Substitutions in a minibinder against a bacterial 2Fe-2S ferredoxin-type domain

The target was a bacterial protein containing a 2Fe-2S ferredoxin-type domain. The site combined a helix bearing hydrophobic and charged side chains with neighboring loops and a strand.

Target sequence: MPLISFKKNRTPLSVEPGANLMKALLDGGLPVASSCGGDGVCAKCKIQILEGEQNLSPANETEKFLKESKGIPAGQRISCQCEVLGDITVDTTYW

Starting 65-residue minibinder: SNMLKKIIKKIIKKIITEIVKALKKALGVEEKPPKPGEKPSPKEQIEEAILRAGLELMKLVDKAL

The two are predicted to dock like this:
Amino acid sequence: MPLISFKKNRTPLSVEPGANLMKALLDGGLPVASSCGGDGVCAKCKIQILEGEQNLSPANETEKFLKESKGIPAGQRISCQCEVLGDITVDTTYW
Amino acid sequence: SNMLKKIIKKIIKKIITEIVKALKKALGVEEKPPKPGEKPSPKEQIEEAILRAGLELMKLVDKAL
């Protein structure tokens, strides 16, 4: 079971392989910013990946488009477009 | 036709990216840290509509070609 770990002292979330990252965080009680509801158009759900980026699904066309169009820096992923495939450590400014 | 789809999508991505850059410059939209529950400003709504249109065009290319 993949673990989503946090920079701060929070209990890691255990998820099924292939779980949507944004949904997993919301289901685990963490707020995730969004104005598009996970449609992949606002990029507000961007999350810093501290460790284990290789354990997320590769960026799909939607994520690549948004990162290019909005200038999203390396090390951040658009959580509504990510599947969790292994252990990761994540953070955002409002946790 | 896979090559044609890739070429058309690259063109769409380039056009939308340049429109978004120009919009930010023209409207003075600065990227700010997102906050949960915050509604998009009118300027952000325009940007999101442009981005959504780009995504729908890419989906249409996949479906039509």
């Amino acid at each position: 079971m993949p673990l989503i770990s946090f920079k701060k002292n929070r209990t890691p979330l255990s998820v099924e392989p292939g779980a949507n990252l944004m949904k997993a965080l919301l289901d685990g009680g963490l707020p995730v910013a969004s104005s598009c509801g996970g449609d992949g158009v606002c990029a507000k759900c961007k999350i810093q990946i501290l460790e284990g980026e290789q354990n997320l699904s590769p960026a799909n066309e939607t994520e690549k488009f948004l990162k290019e169009s909005k200038g999203i820096p390396a090390g951040q992923r658009i959580s509504c477009q990510c599947e969790v495939l292994g252990d990761i450590t994540v953070d955002t400014t409002y946790w | 036709s896979n090559m044609l789809k890739k070429i058309i999508k690259k063109i769409i991505k380039k056009i939308i990216t340049e429109i978004v850059k120009a919009l930010k410059k023209a409207l003075g939209v600065e990227e700010k840290p997102p906050k949960p529950g915050e509604k998009p400003s009118p300027k952000e709504q325009i940007e999101e509509a442009i981005l959504r249109a780009g995504l729908e065009l890419m989906k249409l290319v996949d479906k039509a070609l």

The binder's two helices met the target around F65 and V41, while its connecting loop reached target P31, A33 and Y94. Structures were computed rather than measured, and each mutant's effect on binding was likewise assessed computationally. Each mutant was made from and compared with the baseline, the best design up to that point. Residues belong to the binder unless labeled as the target's.

The first mutant was P34A+E38R+R52E. In the loop, P34 had touched target A33, K44 and K46, and E38 had grazed target K44. In helix 2, R52 had paired with target D39 and touched target V41. The mutant ranked higher and became the baseline. A34 kept only target K44, R38 still grazed it, and E52 lost the salt bridge, while K14 gained one to target E68. These contacts did not clearly explain the improvement.

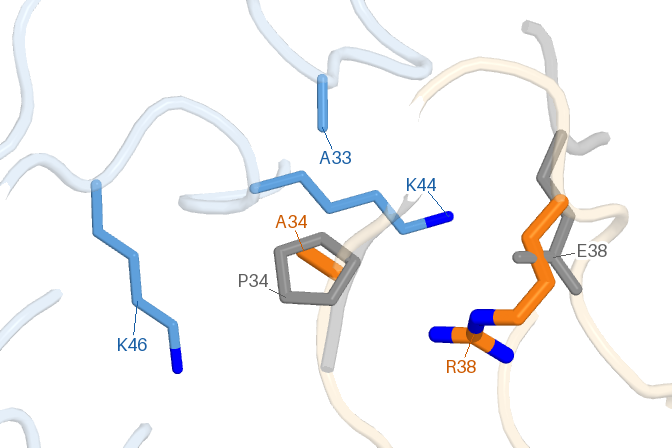
P34A and E38R beside target A33, K44 and K46, with old side chains gray, new ones orange and target residues blue. The close-ups each come from a single predicted structure, whose polar contacts are dashed; the text follows the consensus of the predictions, so the two can differ.

V20I+E48Y+G54L altered both helices. V20 and, faintly, G54 had touched target F65, while E48 had hydrogen-bonded to target S35, touched target C42 and paired with target K44. Predicted affinity fell sharply, and the binder could not be placed reliably. Lost polar bonds or crowding by larger side chains may have been responsible.

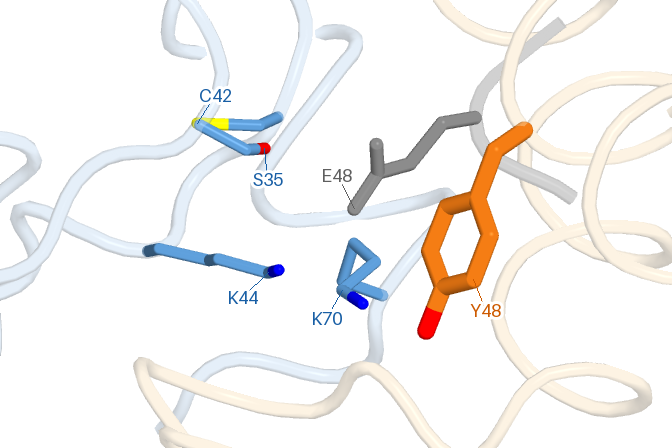
E48Y overlaid on the baseline pose, with target S35, C42, K44 and K70.

In the loop mutant A34D+P36V+P40W, the replaced P36 had rested against target P31, A33 and Y94, while A34 and, marginally, P40 had met target K44. The calculation strongly disfavored it and gave no trustworthy complex. Proline restricts the backbone, so removing two may have loosened the loop.

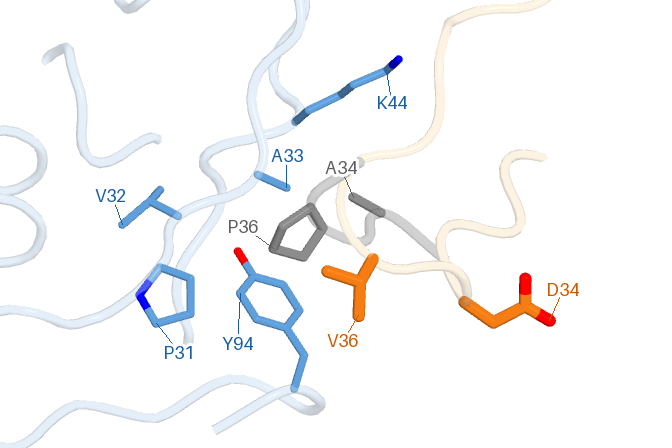
P36V and A34D overlaid on the baseline pose, with target P31, A33, K44 and Y94.

K39P+L51I+G54A changed a loop lysine without lasting target contact and two helix 2 residues beside target F65. It ranked lower. I51 reached target V41, F65 and L66, and A54 met target F65, but L55 lost target V41 and salt bridges shifted. The added contacts may have come at the expense of neighboring ones.

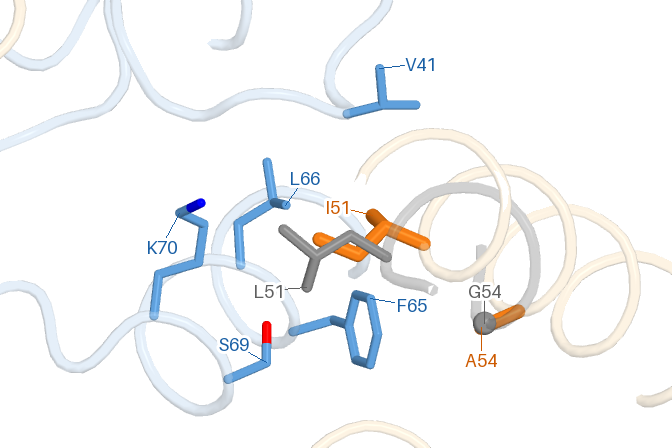
L51I and G54A near target V41, F65 and L66.

K24L+E52R replaced a helix 1 lysine lying against target K70 and restored arginine where E52 had touched target V41. Predicted affinity rose sharply, making this the baseline. L24 contacted target S69, and R52 stayed on target V41 without regaining its salt bridge. Removing a positive charge beside target K70, or a negative one near target D39, could have eased repulsion, but the two were not tested separately.

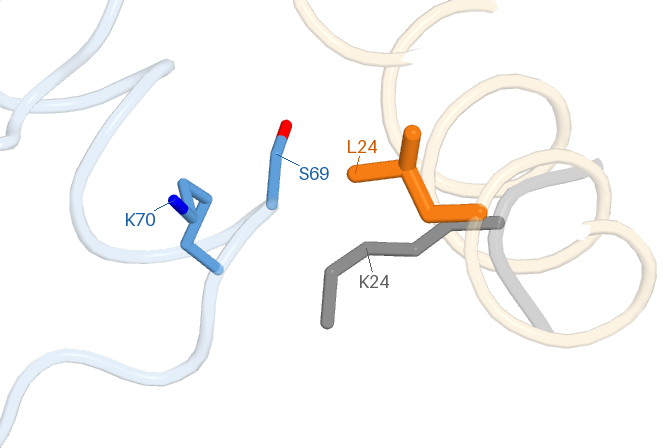
K24L beside target S69 and K70.

Next came V20W+P36Y, at the valine against target F65 and the proline against target P31, A33 and Y94. By the model, it was far less likely to bind. W20 retained target F65 but L51 lost it, and Y36 kept only target P31. The aromatic rings were perhaps too large for these positions.

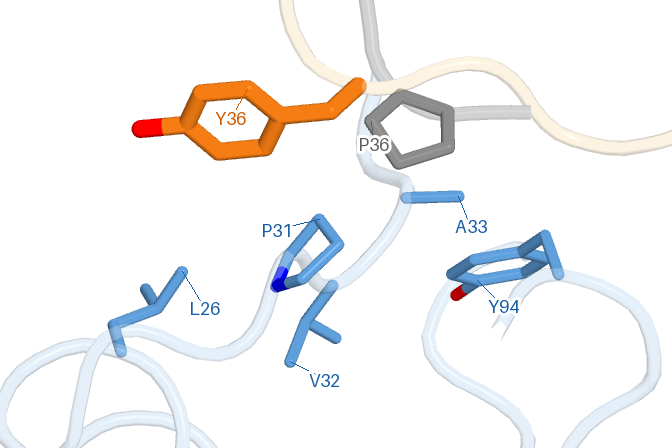
P36Y with target P31, V32, A33 and Y94.

E44D+E48F changed two helix 2 glutamates. E44 had brushed target K44, and E48 had bonded to target S35 and touched target V41. The pair was computed to be unfavorable. D44 formed a salt bridge with target K44, and F48 lay against target C36 and V41. Phenylalanine cannot supply the hydrogen bond to target S35, a plausible cost.

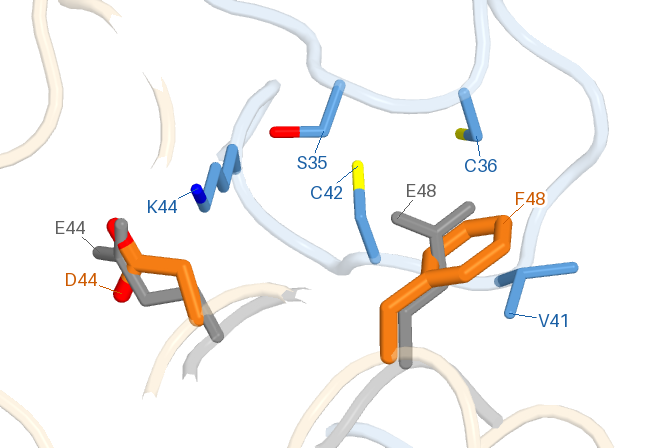
E48F and E44D near target S35, C36, V41 and K44.

In K14W+P36M+L51I, the old residues had paired with target E68, covered the patch around target A33, and touched target V41, F65, L66 and K70, respectively. Predicted affinity fell. I51 kept the same partners, but W14 lost the salt bridge, M36 touched only target P31 and V32, and L55 again lost target V41. Any of these losses could have contributed.

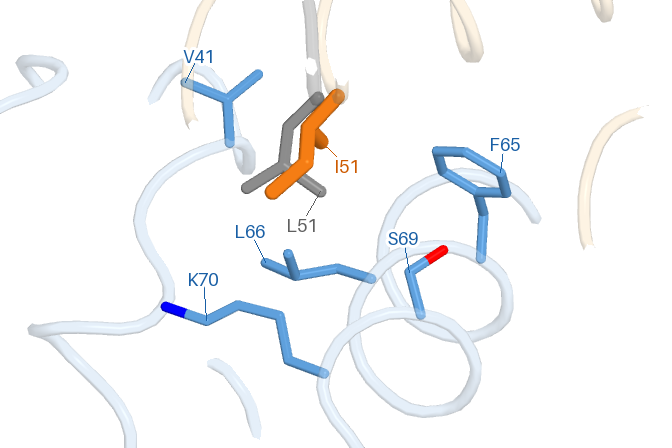
L51I among target V41, F65, L66 and K70.

A34D+K35R altered the loop where A34 had touched target K44 and K35 had skimmed target A33 and Y94. The calculation favored it, and both substitutions entered the baseline. D34 kept target K44 and gained a salt bridge to target K46, R35 remained peripheral, and P36 added target V32. An acid probably suited these lysines, suggesting that the earlier mutant containing A34D had suffered from its proline replacements.

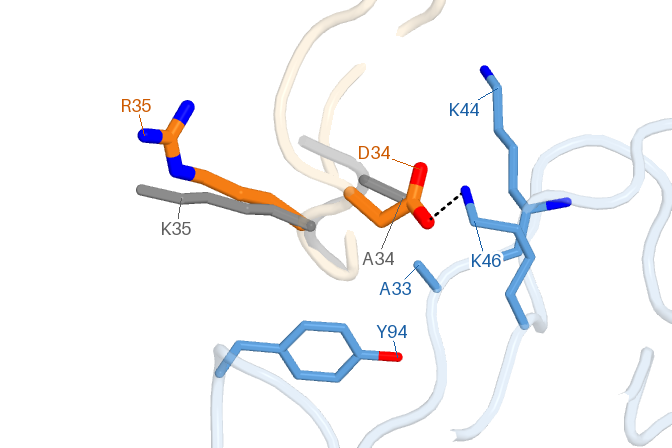
A34D and K35R with target A33, K44, K46 and Y94.

K21L+R38M removed two positive charges. K21 had paired with target E68 and touched target S69, whereas R38 had sat near the like-charged target K44. The mutant ranked lower. L21 kept only target S69, and M38 made no lasting contact. Losing the salt bridge may have outweighed any relief from repulsion.

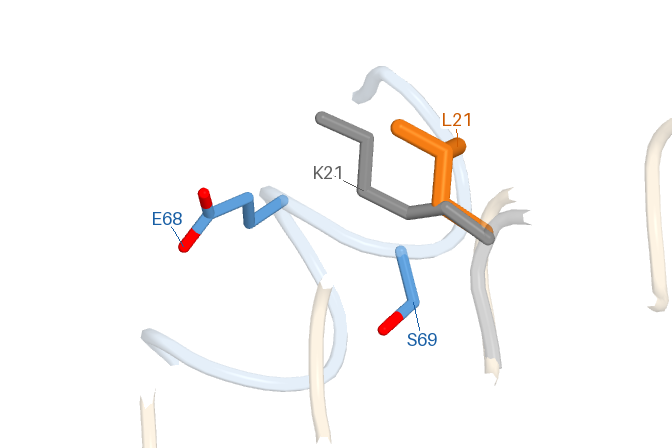
K21L beside target E68 and S69.

L24M+L51E replaced one leucine grazing target S69 and K70 and another resting on target F65 and K70. The calculation strongly disfavored it. M24 had no stable partner, and E51 paired with target K70 but left target F65, while helix 1 contacts rearranged. A salt bridge apparently could not replace hydrophobic packing here.

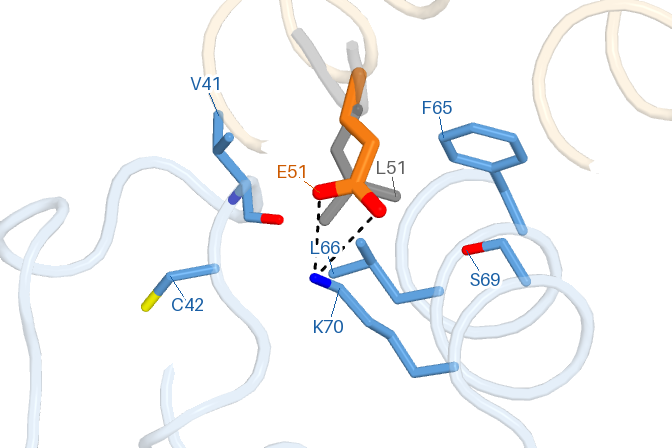
L51E among target V41, F65, L66 and K70.

K13R+L51R put arginine at the same position 51 and at K13, which had paired with target E61. Predicted affinity dropped steeply. R13 preserved its salt bridge. R51 kept leucine's partners and hydrogen-bonded to target S69, but brought positive charge close to target K70. With both charges faring poorly, position 51 seemed to need a nonpolar side chain.

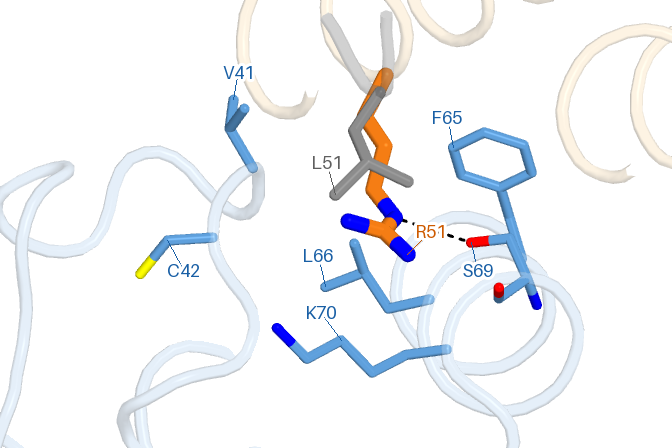
L51R near target F65, S69 and K70.

V20S+E47D shortened the valine touching target F65 and the helix 2 glutamate paired with target K70. The result ranked far lower. D47 kept the salt bridge, but S20 lost its contact and K14 parted from target E68. Polar serine probably covered the aromatic ring poorly, although a cost from E47D could not be excluded.

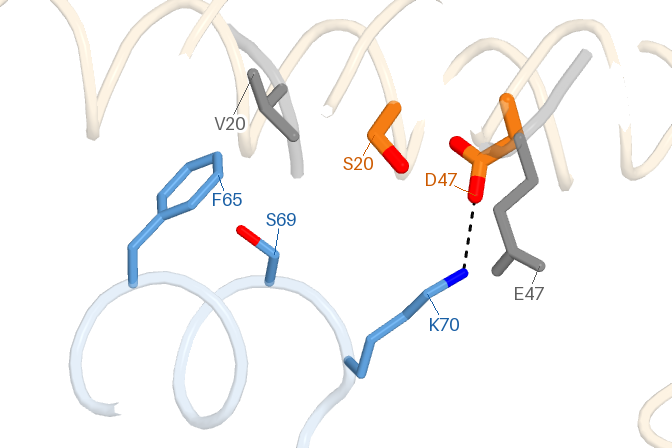
E47D and V20S with target F65, S69 and K70.

In R38M+L55F, the arginine had been near target K44, and the helix 2 leucine had nestled against target V41, T62 and F65. The combination was computed to be highly unfavorable. M38 only brushed target K44. F55 added target L66, yet T17 lost target F65 and K14 lost its salt bridge, suggesting that the larger ring disturbed the seating of helix 1.

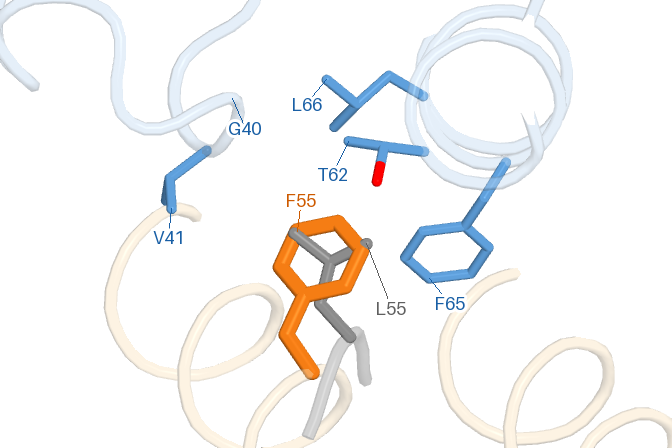
L55F among target V41, T62, F65 and L66.

D34H+P36Q changed the aspartate engaging target K44 and K46 and the proline covering target P31, V32, A33 and Y94. Binding became much less likely, by the model. H34 touched target Y94 instead of the lysines, and Q36 merely grazed target P31. The loop appeared to lose both its original charge pairing and its nonpolar fit.

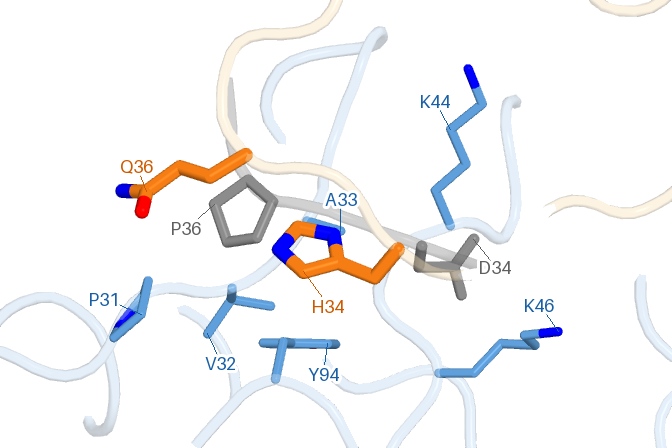
P36Q and D34H near target P31, K44, K46 and Y94.

P36L+L55Q replaced that same proline along with the leucine against target V41, T62 and F65. It ranked far below the baseline. No dependable binding arrangement emerged, possibly because a more flexible loop and a polar amide at position 55 weakened both hydrophobic patches together.

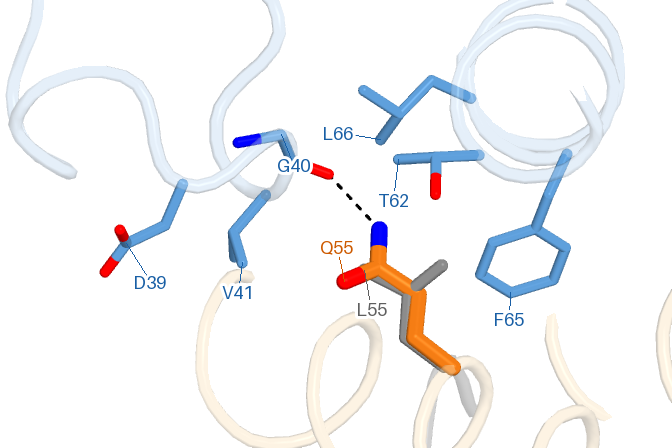
L55Q overlaid on the baseline pose, with target V41, T62 and F65.

E18D+R35E+L55R changed that leucine, a glutamate near the like-charged target E68, and an arginine skimming target A33. The calculation heavily disfavored it. D18 made no lasting contact and E35 stayed peripheral. R55 left leucine's partners to bond with the side chain and backbone of target D39, probably a poor exchange for nonpolar packing.

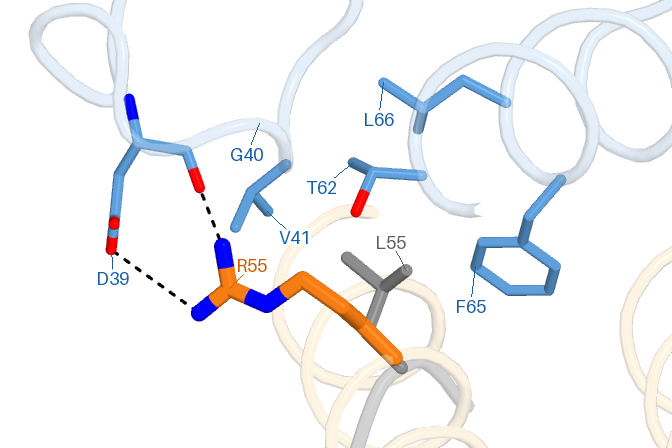
L55R near target D39, V41, T62 and F65.

P36F+L51V+G54F replaced the proline on the patch around target A33, the leucine on target F65 and K70, and the glycine grazing target F65. Predicted affinity fell greatly. F36 lost target Y94, V51 touched only target V41, and F54 gained no real contact. Valine may have been too short, and the rings poorly matched to the surface.

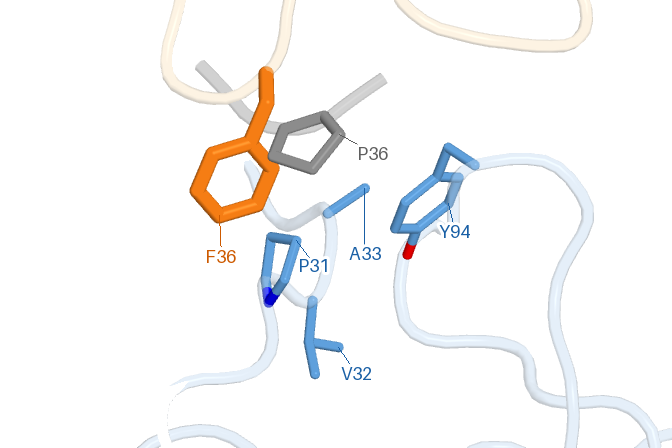
P36F with target P31, V32, A33 and Y94.

The best design overall was the baseline set by A34D+K35R. It carried K24L+P34D+K35R+E38R relative to the start, ranked far higher than the start, and had a confidently predicted interface.

Final sequence: SNMLKKIIKKIIKKIITEIVKALLKALGVEEKPDRPGRKPSPKEQIEEAILRAGLELMKLVDKAL

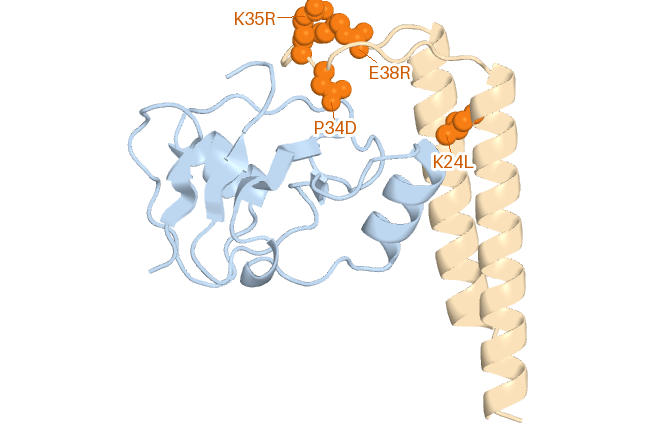
The final complex, with the target pale blue, the binder pale orange and side chains differing from the start as orange spheres.

The predictions favored a close-fitting, mostly hydrophobic surface around target F65, built from T17, V20, L51, L55 and M58, with L55 also covering target V41 and T62. In the loop they favored proline at 36 against target P31, V32, A33 and Y94, and aspartate at 34 beside target K44 and K46. Around these patches, the preferred design placed K13, K14 and K21 opposite target E61 and E68, E47 opposite target K70, and E48 within hydrogen-bonding reach of target S35, with leucine at 24 and arginine at 52.

Because every mutant combined substitutions, these individual preferences remained inferences. On that basis, the predictions argued against replacing P36, giving up the polar bonds of E48 or K21, enlarging G54, or putting beta-branched residues at 51. They also disfavored charge at 51 and polar or aromatic side chains at 20 and 55, even where the replacement made new contacts.